The target is the DUF306 domain-containing protein from Vibrio caribbeanicus.

Target sequence: MKNSFWISALLGLLPSLCIGQSFEQADQPAVHDVALGNWLLHTIDEHSPYGEPTLIITHDNVYGHTGCNRLFTAIRSFEAGQWDIHALNMTEKLCTAALSNQEEKLILGFEANPNITINAAKNVLTFSTHQTTLIYHRVN

Starting nanobody, numbered sequentially along the chain: EVQLVESGGGLVQTGDSLRLSCAASGSDFSESVFAWFRQAPGKQRELVARVNSLGFTLYADFAKVRFTISRDTAKQTVYLQMSSLRPEDTAVYYCAVVVGDDQYWGQGTQVTVSS

The predicted pose of the binder on its target:
Amino acid sequence: MKNSFWISALLGLLPSLCIGQSFEQADQPAVHDVALGNWLLHTIDEHSPYGEPTLIITHDNVYGHTGCNRLFTAIRSFEAGQWDIHALNMTEKLCTAALSNQEEKLILGFEANPNITINAAKNVLTFSTHQTTLIYHRVN
Amino acid sequence: EVQLVESGGGLVQTGDSLRLSCAASGSDFSESVFAWFRQAPGKQRELVARVNSLGFTLYADFAKVRFTISRDTAKQTVYLQMSSLRPEDTAVYYCAVVVGDDQYWGQGTQVTVSS
């Protein structure tokens, strides 16, 4: 029987056995590594987006199109399904009210400490905050 | 017909504050996006800030610390509060609004910041 385990609980009383991961089990793949690539926005809060917004995630950077403006930023860290990004750099078009409002929801979804997950098939990328859920589908 | 009337520009000293106003009329603005742009001599027009009808704001990097956009929906007026003004803030400041697919612009108000 294996003796290794890992601990995730903070409050000092262990459940004595552990809430832990076995050491011989590989850590789950980093979300950042699985998230690399090209993504097409599928829904914002269960509604179809205007235009064809995109997202490209690399090791160091995020690039996107909101349907209105292009955005880009550098990634400071992307660990445990949470990313820390620099301020978004964006082009400065003034688009329709619908596209501008959509753009703001995307910005909030990226900057409001989203929980970022990928499904088992590695083709659906989800950003979740208290106010917004963004679902992207992998392309290419 | 949509009309935008800017006011509050003028000549000020470095370090001063100034509040620009943009009074809007001629449409239902309940779903609109208001913005301030500026254009310095010899430069391209650039976004300063924008605000939607729910109060969400977006600022250019140079504006994030020193400028505040706000809107008063009862008065249909949008403001730009500018603080710690510098000579490089010298520009014509334009109010803009998007209603549906249509974009409208004011005539602009001059802000000049002297050393």
């Amino acid at each position: 029987m294996k003796n290794s385990f890992w601990i995730s609980a903070l409050l000092g009383l262990l459940p004595s056995l552990c809430i832990g991961q076995s050491f011989e089990q590989a850590d789950q793949p980093a979300v950042h590594d699985v998230a690399l690539g090209n993504w097409l926005l599928h829904t914002i809060d269960e509604h179809s987006p205007y235009g064809e917004p995109t997202l490209i995630i690399t090791h160091d950077n995020v690039y996107g199109h909101t349907g209105c403006n292009r955005l880009f930023t550098a990634i400071r860290s992307f660990e445990a399904g949470q990313w820390d990004i620099h301020a978004l750099n964006m082009t400065e078009k003034l688009c329709t009210a619908a596209l501008s409002n959509q753009e703001e929801k995307l910005i909030l979804g990226f900057e409001a400490n989203p929980n970022i997950t990928i499904n088992a098939a590695k083709n659906v990328l989800t950003f979740s905050t208290h106010q917004t859920t963004l679902i992207y589908h992998r392309v290419n | 017909e949509v009309q935008l009337v800017e006011s509050g520009g003028g000549l000020v000293q470095t370090g001063d504050s100034l509040r620009l106003s943009c009074a809007a009329s001629g449409s239902d603005f309940s779903e609109s996006v208001f913005a301030w742009f500026r254009q310095a001599p010899g430069k391209q027009r650039e976004l300063v800030a924008r605000v939607n009808s729910l109060g969400f704001t977006l600022y250019a990097d140079f504006a994030k610390v020193r400028f505040t956009i706000s809107r008063d929906t009862a008065k249909q007026t949008v403001y730009l509060q500018m603080s710690s003004l510098r000579p490089e803030d010298t520009a014509v400041y334009y109010c803009a609004v998007v209603v549906g697919d249509d974009q409208y612009w004011g005539q602009g108000t001059q802000v000049t910041v002297s050393s």

All structures and outcomes here are computed rather than measured, and real binding may differ.

## Design 1: G100S

Binder G100, in CDR3, forms a backbone-to-backbone hydrogen bond with target A97. With serine here, predicted affinity falls. No reliable binding geometry emerges, possibly because the loop needs a conformation that glycine adopts most easily. The starting nanobody remains the working design.

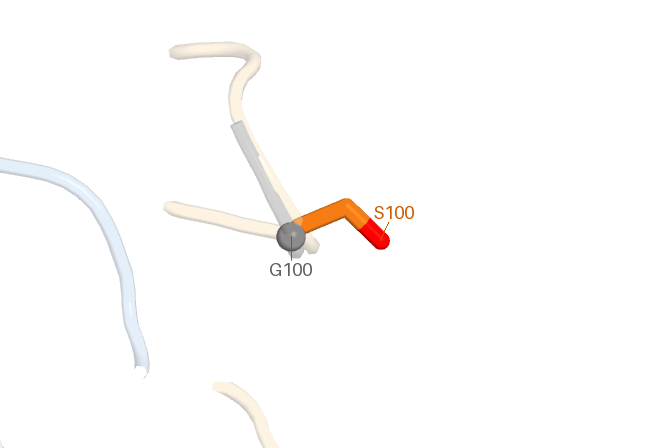
G100S, with the old side chain gray and the new one orange; target residues, blue in close-ups, are too distant to appear here. In every panel, a dashed line is a polar contact in that particular model; the text goes by what most predictions agree on, which may be fewer bonds.

## Design 2: A96L

Binder A96, at the base of CDR3, lightly contacts target loop residue L94. Leucine is computed to be unfavorable and is dropped. The nanobody's placement becomes uncertain, perhaps because the larger side chain crowds the space that receives L94.

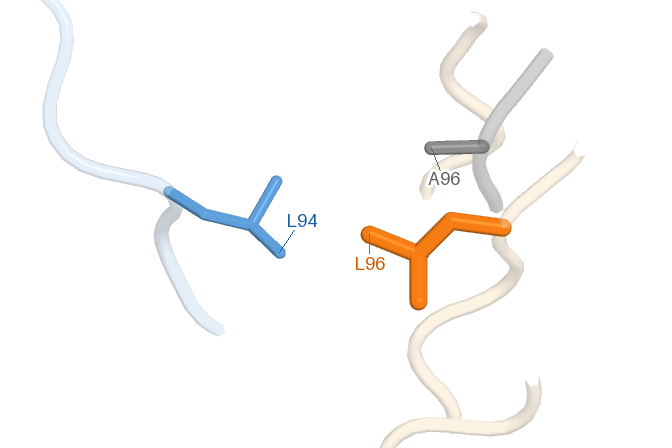
A96L beside target L94.

## Design 3: R50K

In CDR2, binder R50 forms a salt bridge with E103 on a target helix. Predicted affinity is lower with lysine, so arginine stays. The complex is poorly defined, suggesting that positive charge alone cannot replace arginine's reach and hydrogen-bonding geometry.

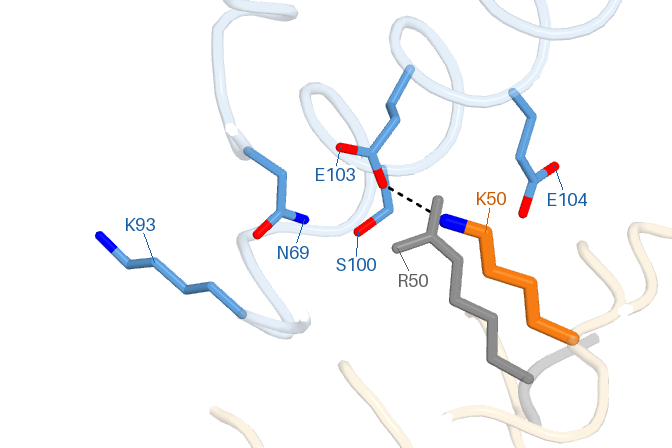
R50K with target N69, K93, S100, E103 and E104.

## Design 4: G100A

Alanine adds a methyl group to binder G100, the backbone partner of target A97. The modelled interface deteriorates, and the change is discarded. No dependable contacts can be assigned, but the result suggests that even a minimal side chain disturbs this loop.

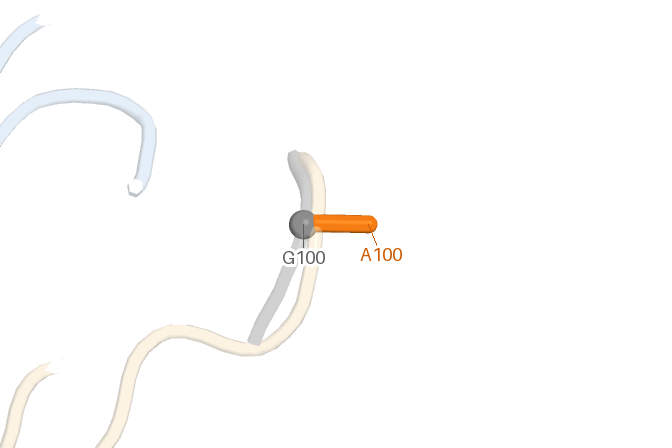
G100A, with no target residue near enough to draw.

## Design 5: E31M+G100Y

Binder E31, in CDR1, only grazes target A97, to which binder G100 is hydrogen bonded. Replacing both lowers predicted affinity, and neither change is kept. The binding mode is unresolved. Tyrosine may restrict CDR3, although its effect cannot be separated from that of methionine.

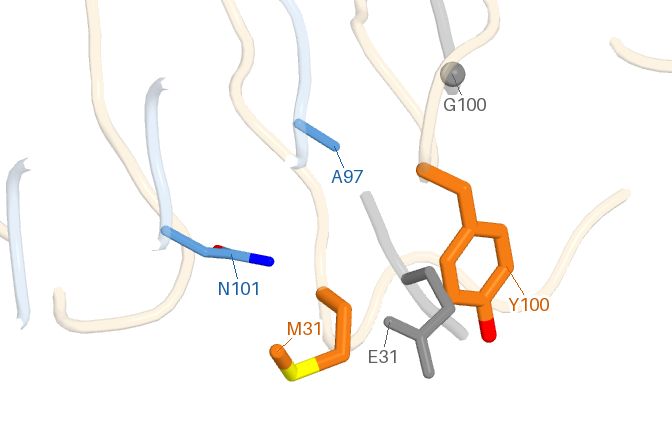
E31M+G100Y with target A97 and N101.

## Design 6: G100M

Methionine puts a long, flexible side chain on binder G100, whose backbone bonds to target A97. Predicted affinity falls, and glycine is retained. The nanobody cannot be placed reliably. Similar results with serine and alanine point to a backbone requirement at this position.

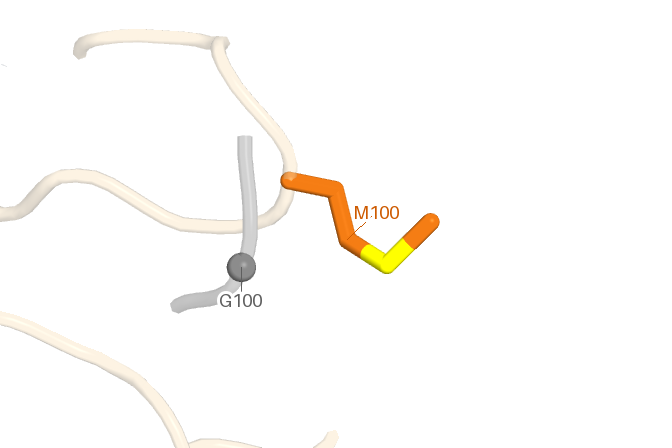
G100M, with no target residue within drawing range.

## Design 7: N52Q+V98M

Binder N52, in CDR2, hydrogen bonds to target N101 and E104, while binder V98, in CDR3, rests against target L94, C95, T96 and A97. The pair of changes is computed to be unfavorable and is set aside. No clear arrangement results. Either longer side chain could disturb the fit.

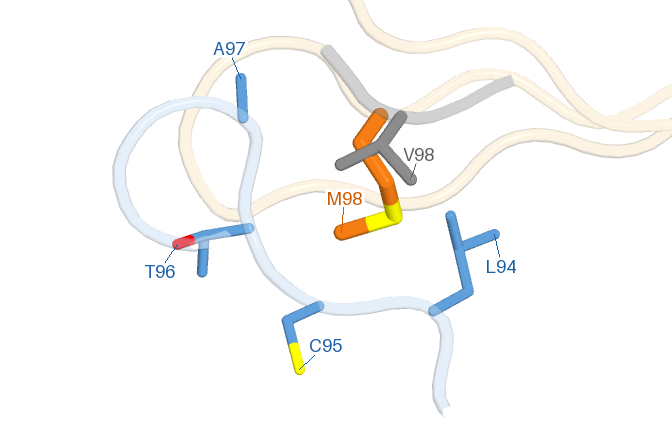
The V98M change with target L94, C95, T96 and A97.

## Design 8: E31T

Threonine shortens and neutralizes binder E31, which has only marginal contact with target A97. Predicted affinity is lower, so glutamate stays. The complex becomes uncertain, a result that so slight a contact does not explain.

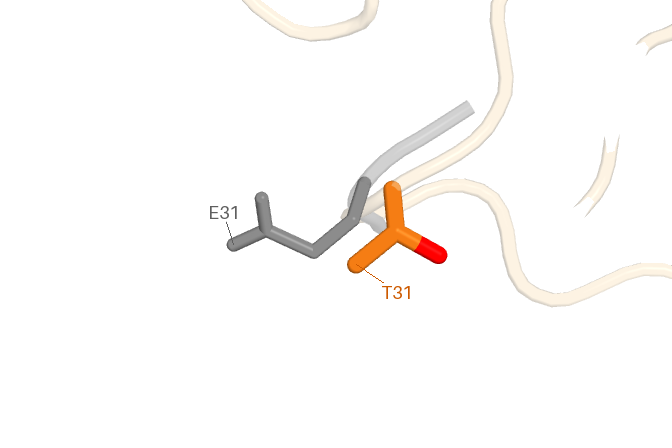
E31T, with no target residue close enough to show.

## Design 9: V98M

Methionine alone replaces binder V98, which lies against target L94 through A97. The modelled interface deteriorates, and valine is kept. No trustworthy pose remains, suggesting that compact, branched valine fits this stretch better. V98M could therefore account for the result of design 7.

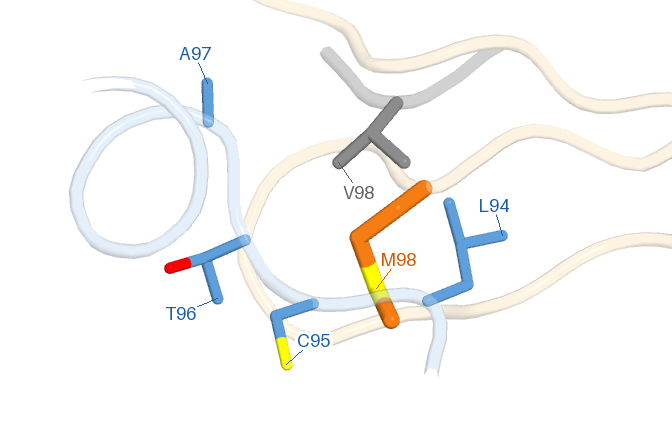
V98M beside target L94, C95, T96 and A97.

## Design 10: L58V+A96P

Binder L58, in CDR2, brushes target I107, and binder A96 brushes target L94. Predicted affinity falls with the two changes, and both are dropped. The new contacts are uncertain. Proline may distort the base of CDR3, or valine may fall short of the helix, but neither effect is isolated.

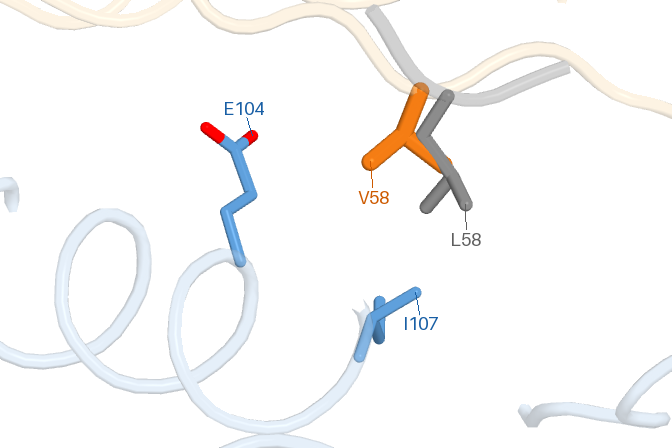
The L58V change with target E104 and I107.

## Design 11: A35S+R50E

Binder A35, in CDR1, just reaches target L94, and binder R50 pairs with target E103. The combination is computed to be unfavorable, leaving the working design unchanged. No settled geometry is found. Repulsion between the new glutamate and target E103 is plausible, though polar serine beside a leucine may also contribute.

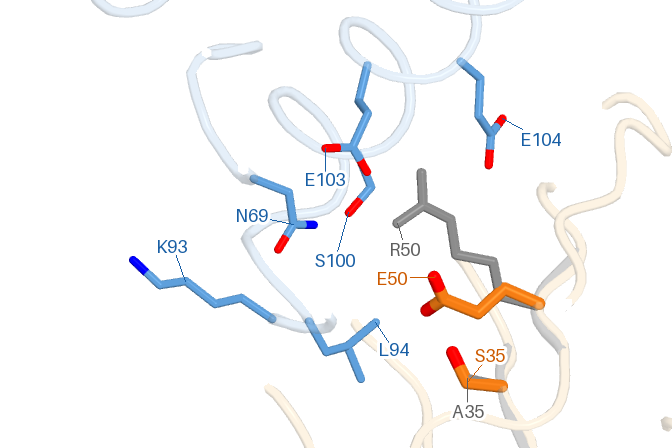
A35S+R50E laid onto the working design's pose, with target residues including L94, E103 and E104.

## Design 12: S53D

Binder S53, in CDR2, has no consistent target contact. With aspartate, predicted affinity rises, and this becomes the working design.

D53 only skims target A97, but binder V33 and R50 now pack against target L94. CDR3 loses the hydrogen bonds from its G100 and Q103 to the target backbone, along with the packing of its D101 on target T96. The benefit may come from a shift in how the nanobody sits, since the contact of D53 itself explains little.

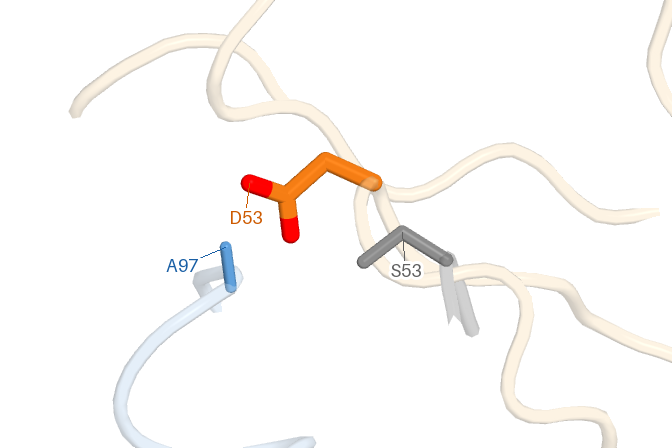
S53D beside target A97.

## Design 13: A35R+L54I

In the working design, binder A35 packs against target L94, and binder L54, in CDR2, lightly touches target N101. Predicted affinity falls sharply, and neither change is carried forward. The complex is no longer well defined. Bulky, charged arginine probably fits poorly against L94, although a cost from isoleucine cannot be excluded.

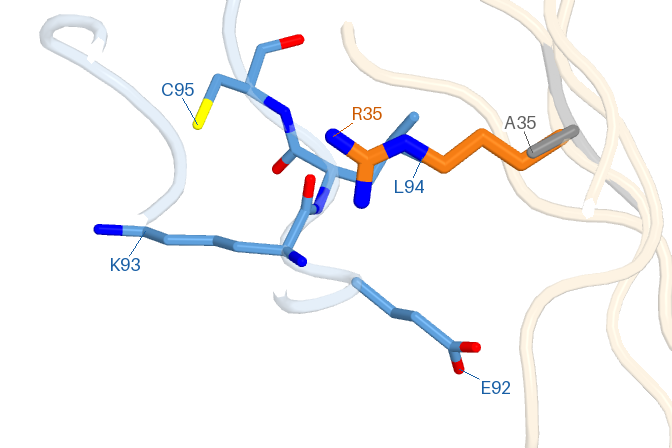
A35R laid onto the working design's pose, with target E92, K93, L94 and C95.

## Design 14: N52Q

With D53 present, binder N52 makes only glancing contact with target N101. The modelled interface improves with glutamine, which joins the working design.

Q52 packs against target S100 and hydrogen bonds to its backbone and to target N101. N101 also gains a hydrogen bond from binder D53 and packing from binder L54. The extra methylene probably brings the amide within reach of the helix. Design 7 tested the same change with V98M and without D53, so it was a poor guide to glutamine's effect here.

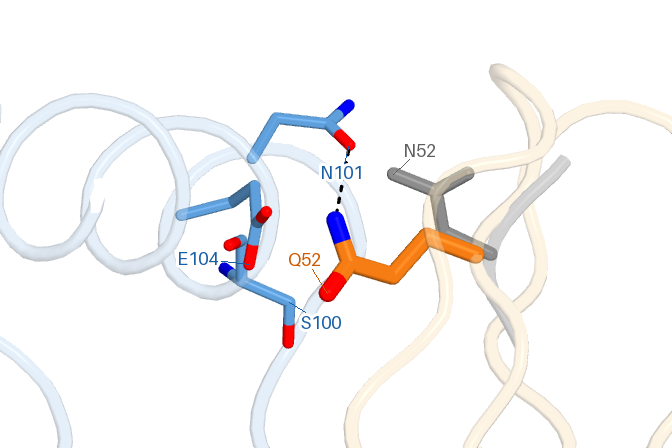
N52Q with target S100, N101 and E104.

## Design 15: F56Y

Tyrosine adds a hydroxyl to binder F56, a CDR2 residue lying against target E104. Predicted affinity is much lower, and the working design is unchanged. No reliable contacts emerge. The hydroxyl may be hard to accommodate with the rest of CDR2 as it stands.

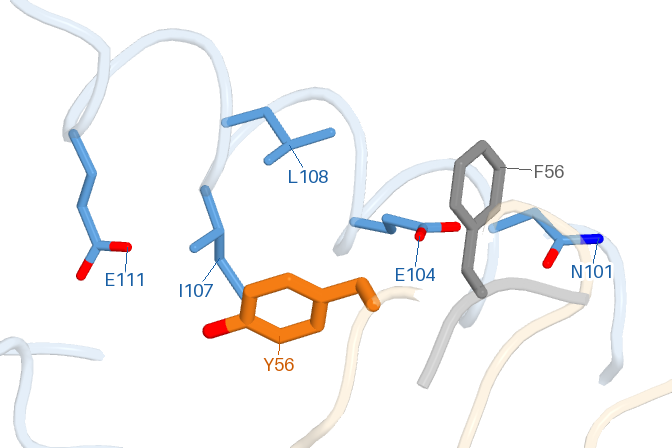
F56Y with target N101, E104, I107, L108 and E111.

## Design 16: Q52T+F56Y

Binder Q52 hydrogen bonds to target N101 and the backbone of target S100, while binder F56 rests on target E104. With both replaced, predicted affinity rises markedly, and the pair enters the working design.

T52 packs against target S100 and N101 and keeps a hydrogen bond to N101. Y56 lies across target N101 and E104, while binder R50 loses its packing on target L94. This design differs from design 15 only at position 52, so threonine is what reverses the result when tyrosine is present. Its shorter side chain may leave tyrosine room against the helix. Q52T is not tested with F56, so tyrosine's own contribution is unknown.

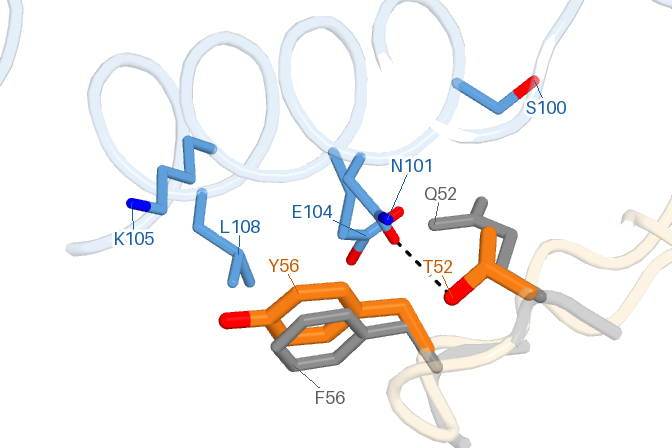
Q52T+F56Y with target S100, N101, E104, K105 and L108.

## Design 17: D53G

Glycine removes the side chain of binder D53, which hydrogen bonds to target N101. The modelled interface deteriorates substantially, so aspartate stays. G53 makes no consistent contact, and new packing of binder V33 on target S100 does not compensate. The lost hydrogen bond and a looser CDR2 are both plausible causes.

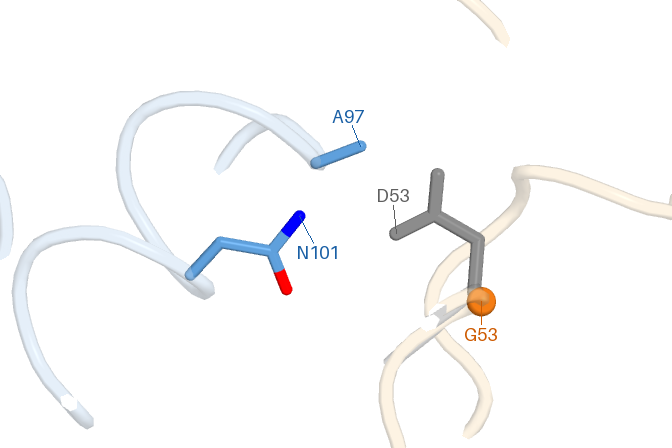
D53G with target A97 and N101.

## Final design

The best overall is design 16, which carries N52T+S53D+F56Y relative to the start. Its predicted affinity is far higher than the starting nanobody's, and its interface is modelled with confidence.

Final sequence: EVQLVESGGGLVQTGDSLRLSCAASGSDFSESVFAWFRQAPGKQRELVARVTDLGYTLYADFAKVRFTISRDTAKQTVYLQMSSLRPEDTAVYYCAVVVGDDQYWGQGTQVTVSS

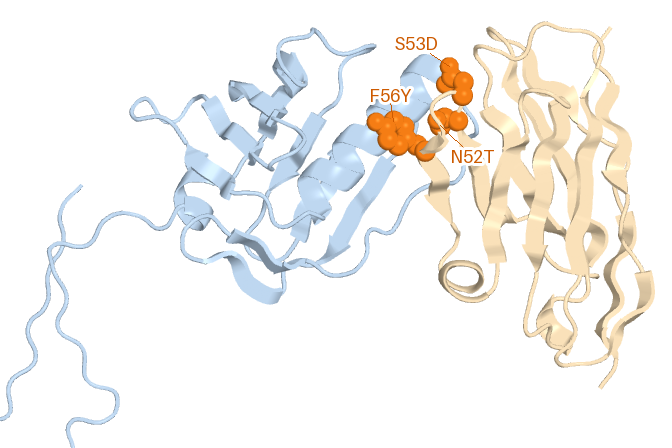
The final complex, with the target pale blue, the binder pale orange and the side chains of N52T+S53D+F56Y as orange spheres.

## What the predictions favor

Against the target helix, the predictions favor a CDR2 that surrounds target N101, with hydrogen bonds from a compact T52 and from D53, and packing from L54 and an aromatic Y56 that also covers target E104. Binder position 50 is best as arginine, paired with target E103.

Against the target loop, they favor nonpolar side chains. Binder A35, framework F37 and V98 gather around target L94. Nearby, binder V33 covers target A97, and the binder's framework L47 adds packing and a backbone hydrogen bond to target E92.

The predictions argue against replacing binder G100, enlarging A96 or V98, exchanging R50 even for lysine, removing the D53 side chain, or combining Y56 with Q52. E31T is also disfavored, for no evident reason, and bulky, charged residues at binder position 35 are probably best avoided.